Biochemist: What surface does this antibody Fv cover on its target, an ArsR family transcriptional regulator from a Candidatus Woesearchaeota archaeon?

Target: MSKYKEMILSVLSKTGIKSTNEILEELQKKANKVINWHALYRVLMELQSEGKIERLESKAGFFWKKK

Starting Fv: VH: QVQLPESGPRLVKPSETLSLTCSVSGESVSSSSSNWTWIRQHPGKGLEWIGNIYHDGTTKYSPSLKTRLTISIDTSKNQFYLRLNSATAADTAVYYCARGLLQRPEGYYIPLGMDVWGQGTTVTVSS VL: DIVMTQSPLSLPVTPGEPASISCRSSQSFDDDDDFSSLDWYLQKPGQSPQLLIYLIADRASGVPDRFSGSGSGTYFTLKISRVEAEDVGVYYCMQKSYNSSTFGQGTKVEIK

Structure prediction before any mutation:
Amino acid sequence: MSKYKEMILSVLSKTGIKSTNEILEELQKKANKVINWHALYRVLMELQSEGKIERLESKAGFFWKKK
Amino acid sequence: QVQLPESGPRLVKPSETLSLTCSVSGESVSSSSSNWTWIRQHPGKGLEWIGNIYHDGTTKYSPSLKTRLTISIDTSKNQFYLRLNSATAADTAVYYCARGLLQRPEGYYIPLGMDVWGQGTTVTVSS
Amino acid sequence: DIVMTQSPLSLPVTPGEPASISCRSSQSFDDDDDFSSLDWYLQKPGQSPQLLIYLIADRASGVPDRFSGSGSGTYFTLKISRVEAEDVGVYYCMQKSYNSSTFGQGTKVEIK
């Protein structure tokens, strides 16, 4: 899963937000394979800890944007 | 503010059932954002997870205690319970109840830690 | 069953100095369909445990920013940038999933 970090960064922007499900759908299309939601969430947490993306919390769940 | 005092007998005889109550105030035990957990700590030892119960009644138990263990909720009293059958001296410990926070963003389980703990109650299993 | 192994088990510290505690799991969190995360707890002498860190790196409410968590796979770390006298106690990591949870054996932090 960590091999997808660059692809995730390419899907995100500094101005827009995406849910984990939205990122998952785009990655599955680009990779042409099924990707596990929790595995994606874990990579998103890693990218956040590296300072590359930001997690936004709302009533609807977590959203992500590029830093 | 959420509080979780534990209560129950301090002395249990071997072969009898160890029974404890956690009384929850400040939140409903049926809250979908929380699960309710029992933890124990043997004298001079570390923490041991016993099990927990989710708002829908689903229970998860430590494999080492599973055959003797029941955790349940009473929503009318806003309490949850620990029952450990066939007690032995090895069950002597301080018992804690705790609230675990969780979210299901987009339908997927994410644990957020046990942010509220009771003060603990000591149970001794002895003849 | 997942086993969580802490190192060191005893950590004497001088106030003002940094400290680091590690926690290693017997199974990787990266490929776990039963989502696992890692918490850190502090049990001060005579007290109940208190949550410091959840989701590997998120500080619980009221926890000072001198505490930080990191890690992935099988290896996780709690760091204290500048130890204070009030930080003494036993630190526990905990693997947590929907199906089960496991504590590490604890790391006793004390002033030397």
């Amino acid at each position: 899963m960590s091999k997808y970090k660059e692809m995730i960064l390419s899907v995100l922007s500094k101005t827009g937000i995406k849910s984990t499900n939205e990122i998952l759908e785009e990655l599955q299309k680009k990779a042409n394979k099924v990707i596990n939601w929790h595995a994606l969430y874990r990579v998103l947490m890693e990218l956040q800890s590296e300072g590359k993306i930001e997690r936004l919390e709302s009533k609807a769940g977590f959203f992500w944007k590029k830093k | 503010q959420v509080q979780l005092p534990e209560s129950g007998p301090r002395l249990v005889k071997p072969s009898e059932t160890l029974s404890l109550t956690c009384s929850v105030s400040g939140e409903s035990v049926s809250s979908s954002s929380s699960n309710w957990t029992w933890i124990r700590q043997h004298p001079g030892k570390g923490l041991e997870w016993i099990g927990n119960i989710y708002h829908d009644g689903t229970t998860k138990y430590s494999p080492s205690l599973k055959t003797r263990l029941t955790i349940s909720i009473d929503t009318s009293k806003n309490q949850f319970y620990l029952r450990l059958n066939s007690a032995t001296a090895a069950d002597t410990a301080v018992y804690y109840c705790a609230r675990g926070l969780l979210q299901r963003p987009e339908g997927y389980y994410i644990p957020l830690g046990m942010d509220v703990w009771g003060q603990g109650t000591t149970v001794t299993v002895s003849s | 069953d997942i086993v969580m192994t802490q190192s060191p088990l005893s950590l004497p510290v001088t106030p003002g100095e940094p400290a680091s505690i590690s926690c290693r799991s017997s199974q990787s969190f990266d490929d776990d369909d039963d989502f696992s995360s890692l918490d850190w707890y502090l049990q001060k002498p005579g007290q109940s445990p208190q949550l410091l860190i959840y989701l590997i790196a998120d500080r619980a409410s009221g926890v000072p920013d001198r505490f930080s968590g990191s890690g992935s796979g099988t290896y996780f770390t709690l760091k204290i940038s500048r130890v204070e006298a009030e930080d003494v106690g036993v630190y526990y990591c905990m693997q947590k999933s929907y199906n089960s949870s496991t504590f590490g054996q604890g790391t006793k932090v004390e002033i030397k």

Structural biologist: Mainly a helical face bearing W37, H38, Y41, R42 and M45, along with S19 to N21 and the strand residues R55 and F62. Numbering is sequential along each chain; HC and LC mark the antibody's heavy and light chains, and other residues are the target's. Every structure and outcome here is a model's prediction, with no laboratory measurement behind it.

Biochemist: Each mutant is compared with the template, the best design so far. What about HC Q103R with HC P105L, in CDR-H3, where both original residues rest against F62?

Structural biologist: Computed binding goes down sharply. The mutant has no reliable placement on the target, and the pair alone cannot show which mutation is responsible.

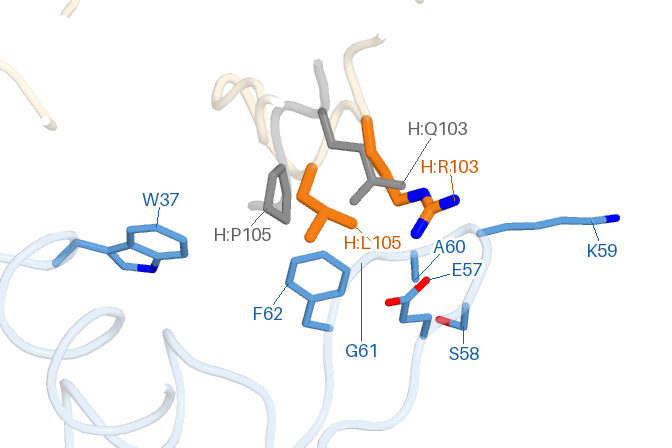
HC Q103R and P105L are overlaid on the template's pose near W37, E57 and F62, with old side chains gray, new ones orange and target residues blue. Dashes in these pictures mark polar contacts in a single prediction; only those that persist from model to model count as bonds in the text.

Biochemist: LC F29L? That CDR-L1 phenylalanine hydrogen-bonds to R42 through its backbone.

Structural biologist: It ranks worse, and its pose is uncertain. Leucine has the same backbone, so perhaps the ring helps position the loop.

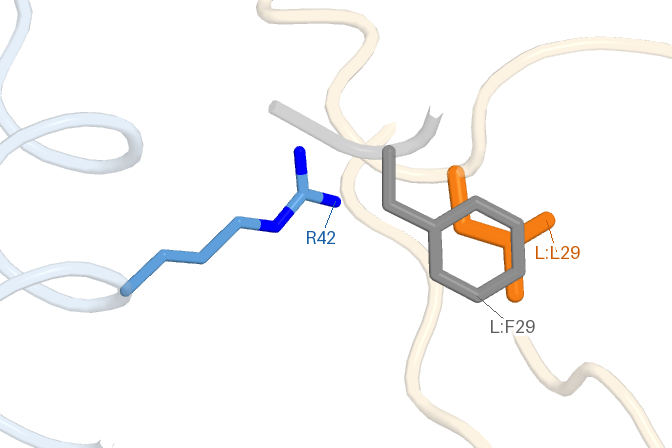
LC F29L is shown with R42.

Biochemist: HC Y108I with HC Y109H? The first tyrosine lies against W37 and H38, and the second grazes H38.

Structural biologist: Predicted affinity falls, with no trustworthy pose. Branched isoleucine may fit those target rings less well than a flat side chain, though either mutation could be responsible.

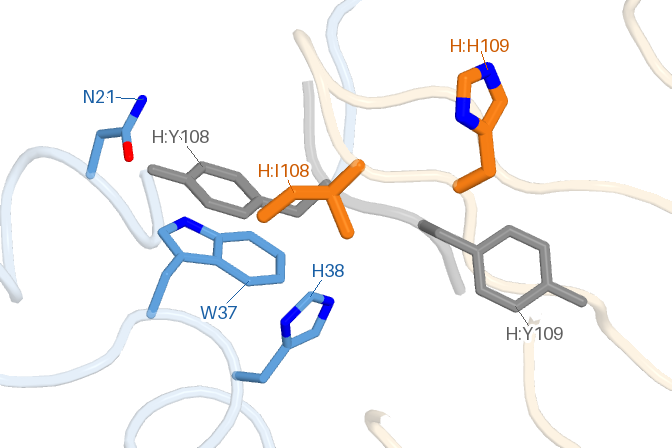
HC Y108I and Y109H are overlaid on the template's pose near N21, W37 and H38.

Biochemist: And HC P105R alone, replacing the proline against F62?

Structural biologist: A large predicted loss, again without a settled pose. Both mutants lacking this proline fare badly, suggesting that its rigid ring shapes the loop for this aromatic surface.

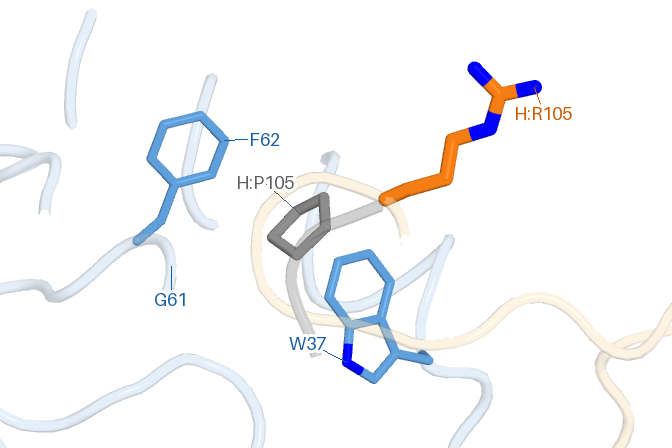
HC P105R is shown with W37, G61 and F62.

Biochemist: Take HC E106N with LC F35T. The glutamate hydrogen-bonds to S19, N21 and the backbone of T20 and N21, and touches W37. The phenylalanine nestles against H38, Y41 and R42.

Structural biologist: The modelled interaction gets much weaker, and the complex is left uncertain. Asparagine is shorter and uncharged, while threonine offers little nonpolar surface; either could matter.

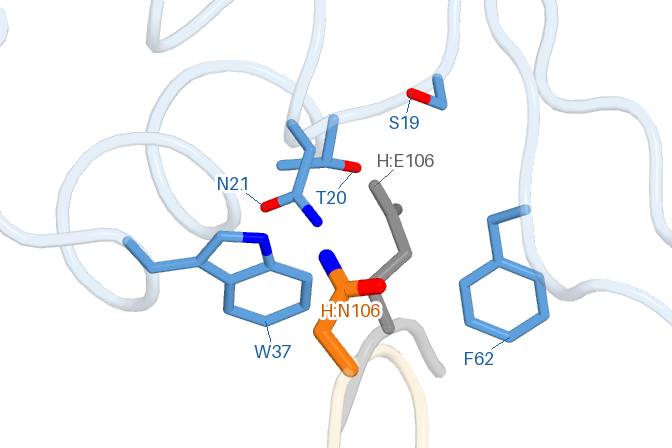
HC E106N is overlaid on the template's pose near S19, T20, N21 and W37.

Biochemist: What of LC F35S with LC S36G? That changes the same phenylalanine and a serine whose backbone bonds to R42.

Structural biologist: It ranks far worse and cannot be placed with confidence. Losing the ring is the common thread with the previous mutant, although glycine could also loosen the loop.

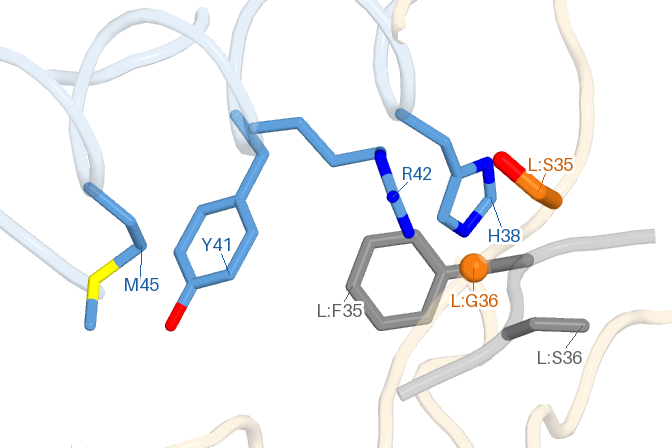
LC F35S and S36G are shown with H38, Y41, R42 and M45.

Biochemist: HC Q103R by itself, at the glutamine touching F62?

Structural biologist: Computed binding is essentially unchanged, so the starting design remains the template. Arginine still lies against F62; HC P105 picks up W37, and LC S36 loses its bond to R42. This points to HC P105L as the likelier problem in the first mutant.

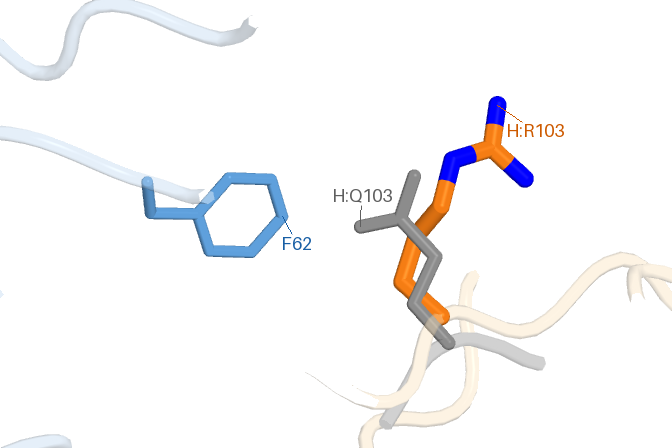
HC Q103R is shown with F62.

Biochemist: Now HC Q103R with HC Y108H, changing the contacts with F62 and with W37 and H38 together?

Structural biologist: Predicted affinity rises, and this becomes the template. HC R103 keeps F62 and forms a salt bridge with E57, while HC H108 retains both ring contacts. The backbone bond to R42 passes from LC S36 to LC D32. Since arginine alone was neutral, the smaller histidine may let the loop settle where the charges can pair.

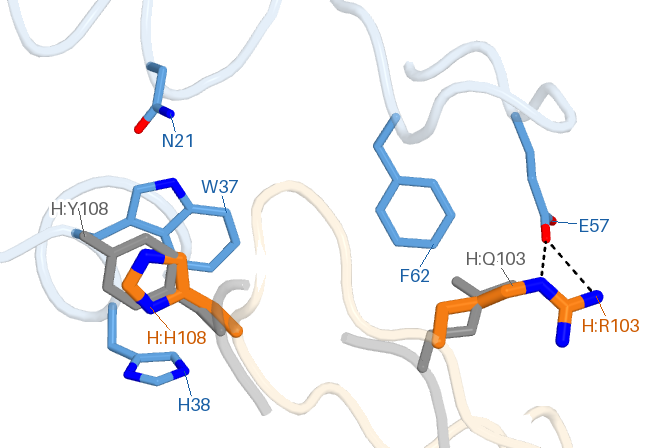
HC Q103R and Y108H are shown with W37, H38, E57 and F62.

Biochemist: How does HC R103H do, replacing the arginine that contacts E57 and F62?

Structural biologist: The modelled interaction gets weaker. Histidine still touches F62, but the salt bridge disappears, probably because this side chain is shorter and mostly uncharged.

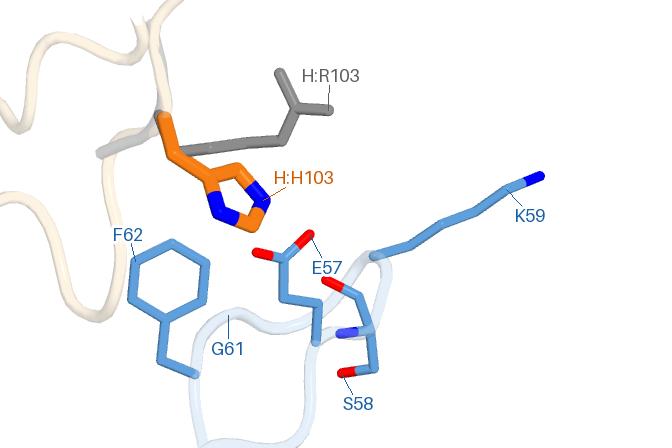
HC R103H is shown with E57, G61 and F62.

Biochemist: HC H108Y with HC I110L? The histidine meets W37 and H38, and the isoleucine meets W37 and Y41.

Structural biologist: A predicted loss. Both keep their partners and leucine also reaches F62, but LC L55 leaves M45 and LC D32 loses its bond to R42. That fits a preference for histidine at HC 108, though leucine's share is unknown.

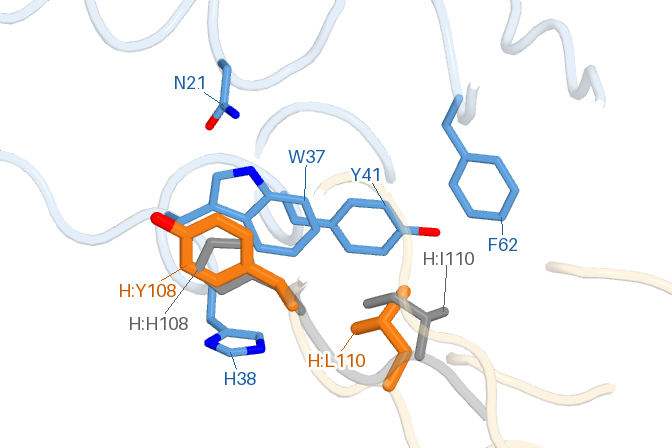
HC H108Y and I110L are shown with W37, H38, Y41 and F62.

Biochemist: HC R104Y with HC Y109R? The arginine has no stable target contact, and the tyrosine's backbone now bonds to H38.

Structural biologist: Computed binding goes up substantially, making this the template. HC Y104 also lacks a lasting contact, and HC R109 keeps the backbone bond. Elsewhere, HC E106 settles against S19 and framework residue LC S70 against S49, while LC D32 releases R42. These shifts hardly explain the gain; loop shape may contribute, and neither mutation can be credited alone.

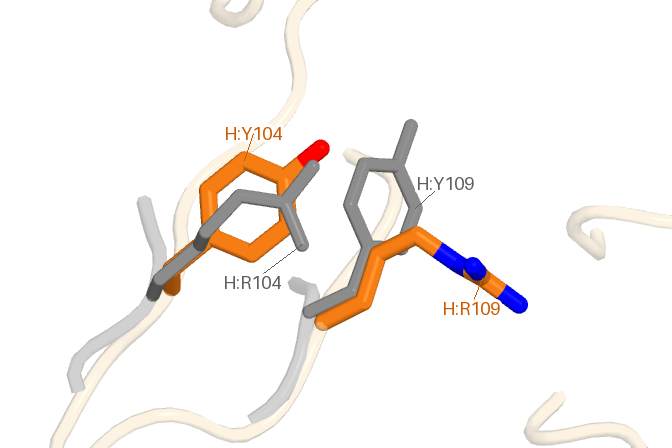
HC R104Y and Y109R are shown, with no target residue near enough to draw.

Biochemist: In CDR-L2, LC L55I with LC D58E? The leucine touches M45, while the aspartate hydrogen-bonds to Q48 and pairs with target R55.

Structural biologist: Predicted affinity falls steeply. Those contacts survive and glutamate adds M45, but LC F35 and LC I56 lose M45, and LC A57 loses S49. Earlier branching or a longer acid may displace the neighbors from the helix.

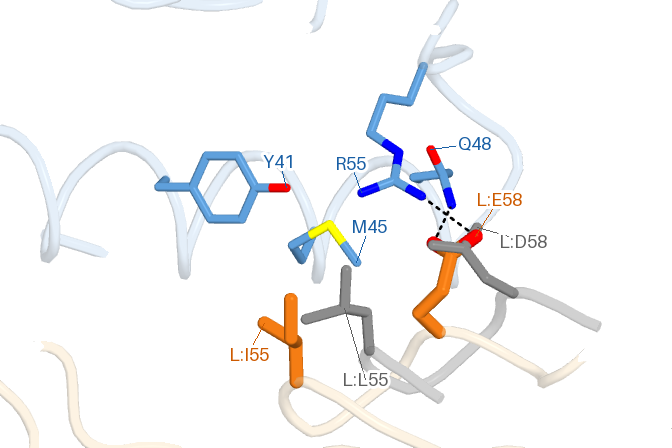
LC L55I and D58E are shown with Y41, M45, Q48 and target R55.

Biochemist: HC E106R with LC L55F, altering the hydrogen-bond network at S19 to N21 and the leucine against M45?

Structural biologist: It ranks about level, so the template stays. Arginine trades that network for a bond to the A60 backbone, and HC P105 loses W37 and F62. Meanwhile, phenylalanine spreads across H38, Y41, R42 and M45, and LC D31 forms a salt bridge with R42. Light-chain gains may offset heavy-chain losses.

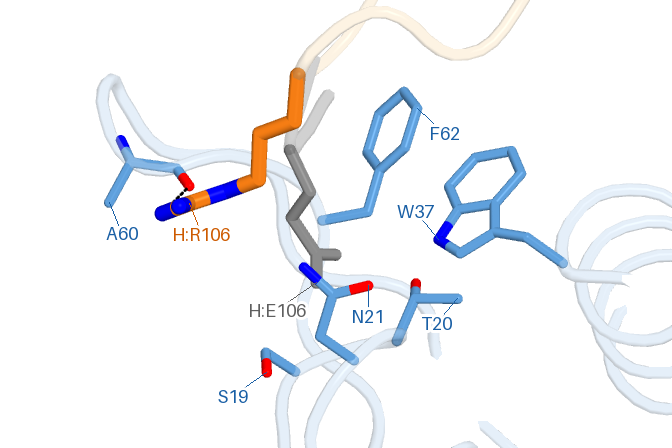
HC E106R is shown with S19, T20, N21, W37 and A60.

Biochemist: And LC L55G, removing that side chain beside M45?

Structural biologist: The modelled interaction gets stronger, and this is the new template. Glycine only brushes M45, and LC F35 loses its contact with R42, so added contacts are not the explanation. Backbone freedom might help the loop settle; bulk alone is an incomplete account, given the level result with phenylalanine.

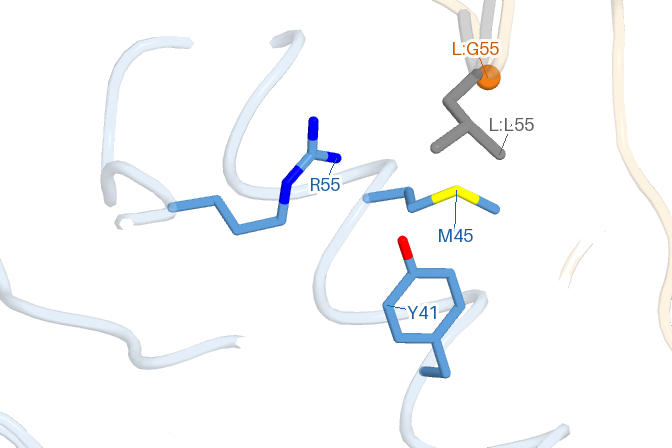
LC L55G is shown with Y41, M45 and target R55.

Biochemist: HC R103N with LC G55R? The arginine holds E57 and F62, and the glycine skims M45.

Structural biologist: Computed binding goes down a long way. Asparagine scarcely reaches either partner. The new LC arginine touches Y41 and F62 but sits near target R55, and LC F35 loses Y41 and M45. A lost salt bridge and charge repulsion are both plausible causes.

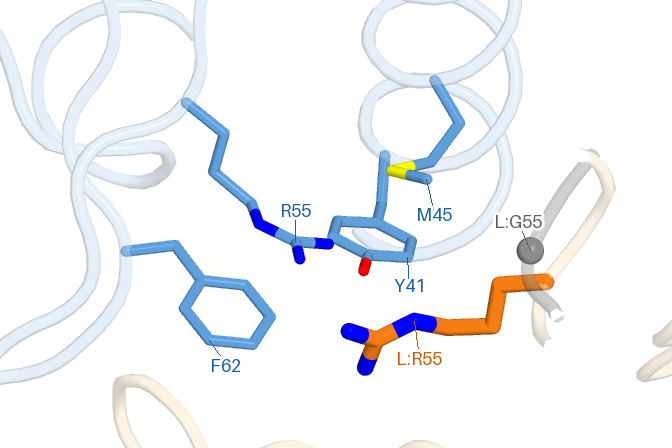
LC G55R is shown with Y41, M45, F62 and target R55.

Biochemist: HC I110V, at the isoleucine against W37 and Y41?

Structural biologist: Predicted affinity holds steady, and the template is kept. Valine touches both rings, so the extra carbon seems dispensable.

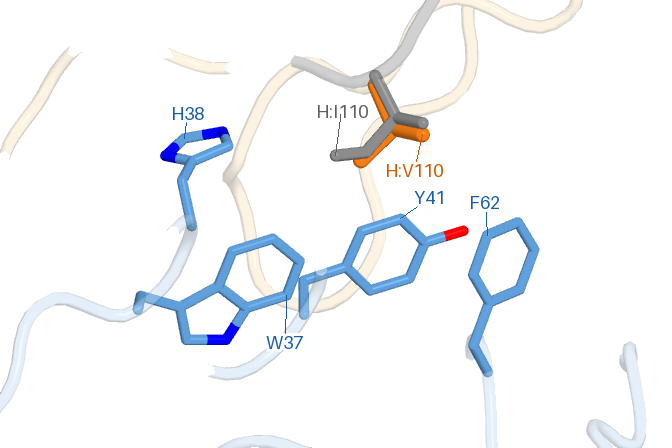
HC I110V is shown with W37, H38, Y41 and F62.

Biochemist: LC D30E? That CDR-L1 aspartate makes only a glancing contact with M1.

Structural biologist: There is no clear predicted gain or loss, and it is not carried forward. Glutamate hydrogen-bonds to S2 but approaches the negatively charged E46, effects that may cancel.

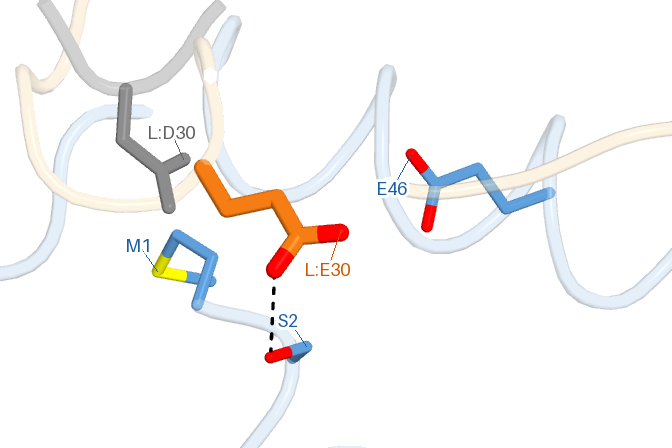
LC D30E is shown with M1, S2 and E46.

Biochemist: Which design comes out best overall?

Structural biologist: The one carrying HC Q103R, R104Y, Y108H and Y109R with LC L55G. It ranks far better than the start, and its predicted interface is confident.

Final Fv: VH: QVQLPESGPRLVKPSETLSLTCSVSGESVSSSSSNWTWIRQHPGKGLEWIGNIYHDGTTKYSPSLKTRLTISIDTSKNQFYLRLNSATAADTAVYYCARGLLRYPEGHRIPLGMDVWGQGTTVTVSS VL: DIVMTQSPLSLPVTPGEPASISCRSSQSFDDDDDFSSLDWYLQKPGQSPQLLIYGIADRASGVPDRFSGSGSGTYFTLKISRVEAEDVGVYYCMQKSYNSSTFGQGTKVEIK

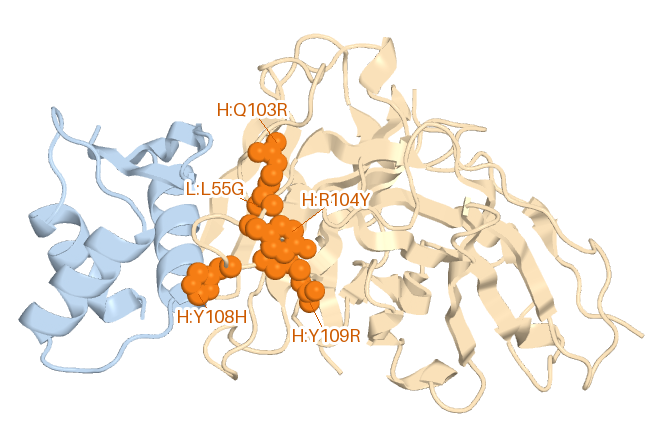
The final complex has the target in pale blue, the binder in pale orange and the side chains changed from the start as orange spheres.

Biochemist: So what does this target want from a binder?

Structural biologist: Around W37, H38, Y41 and F62, the predictions favor proline at HC 105, histidine at HC 108 and isoleucine or valine at HC 110. They favor arginine at HC 103 to reach E57, and HC Y104 with HC R109 as a pair. HC E106 supplies hydrogen bonds around N21, although one mutant holds level without it.

On the light chain, they favor phenylalanines at LC 29 and 35 against the helix, glycine at LC 55, and aspartate at LC 58 for Q48 and target R55. LC I56, LC A57 and nearby framework residues extend the interface toward E46 and S49. The predictions argue against replacing the proline, shrinking those phenylalanines or shortening HC R103, and suggest caution with positive charge near target R55 or mutations that pull neighbors off M45.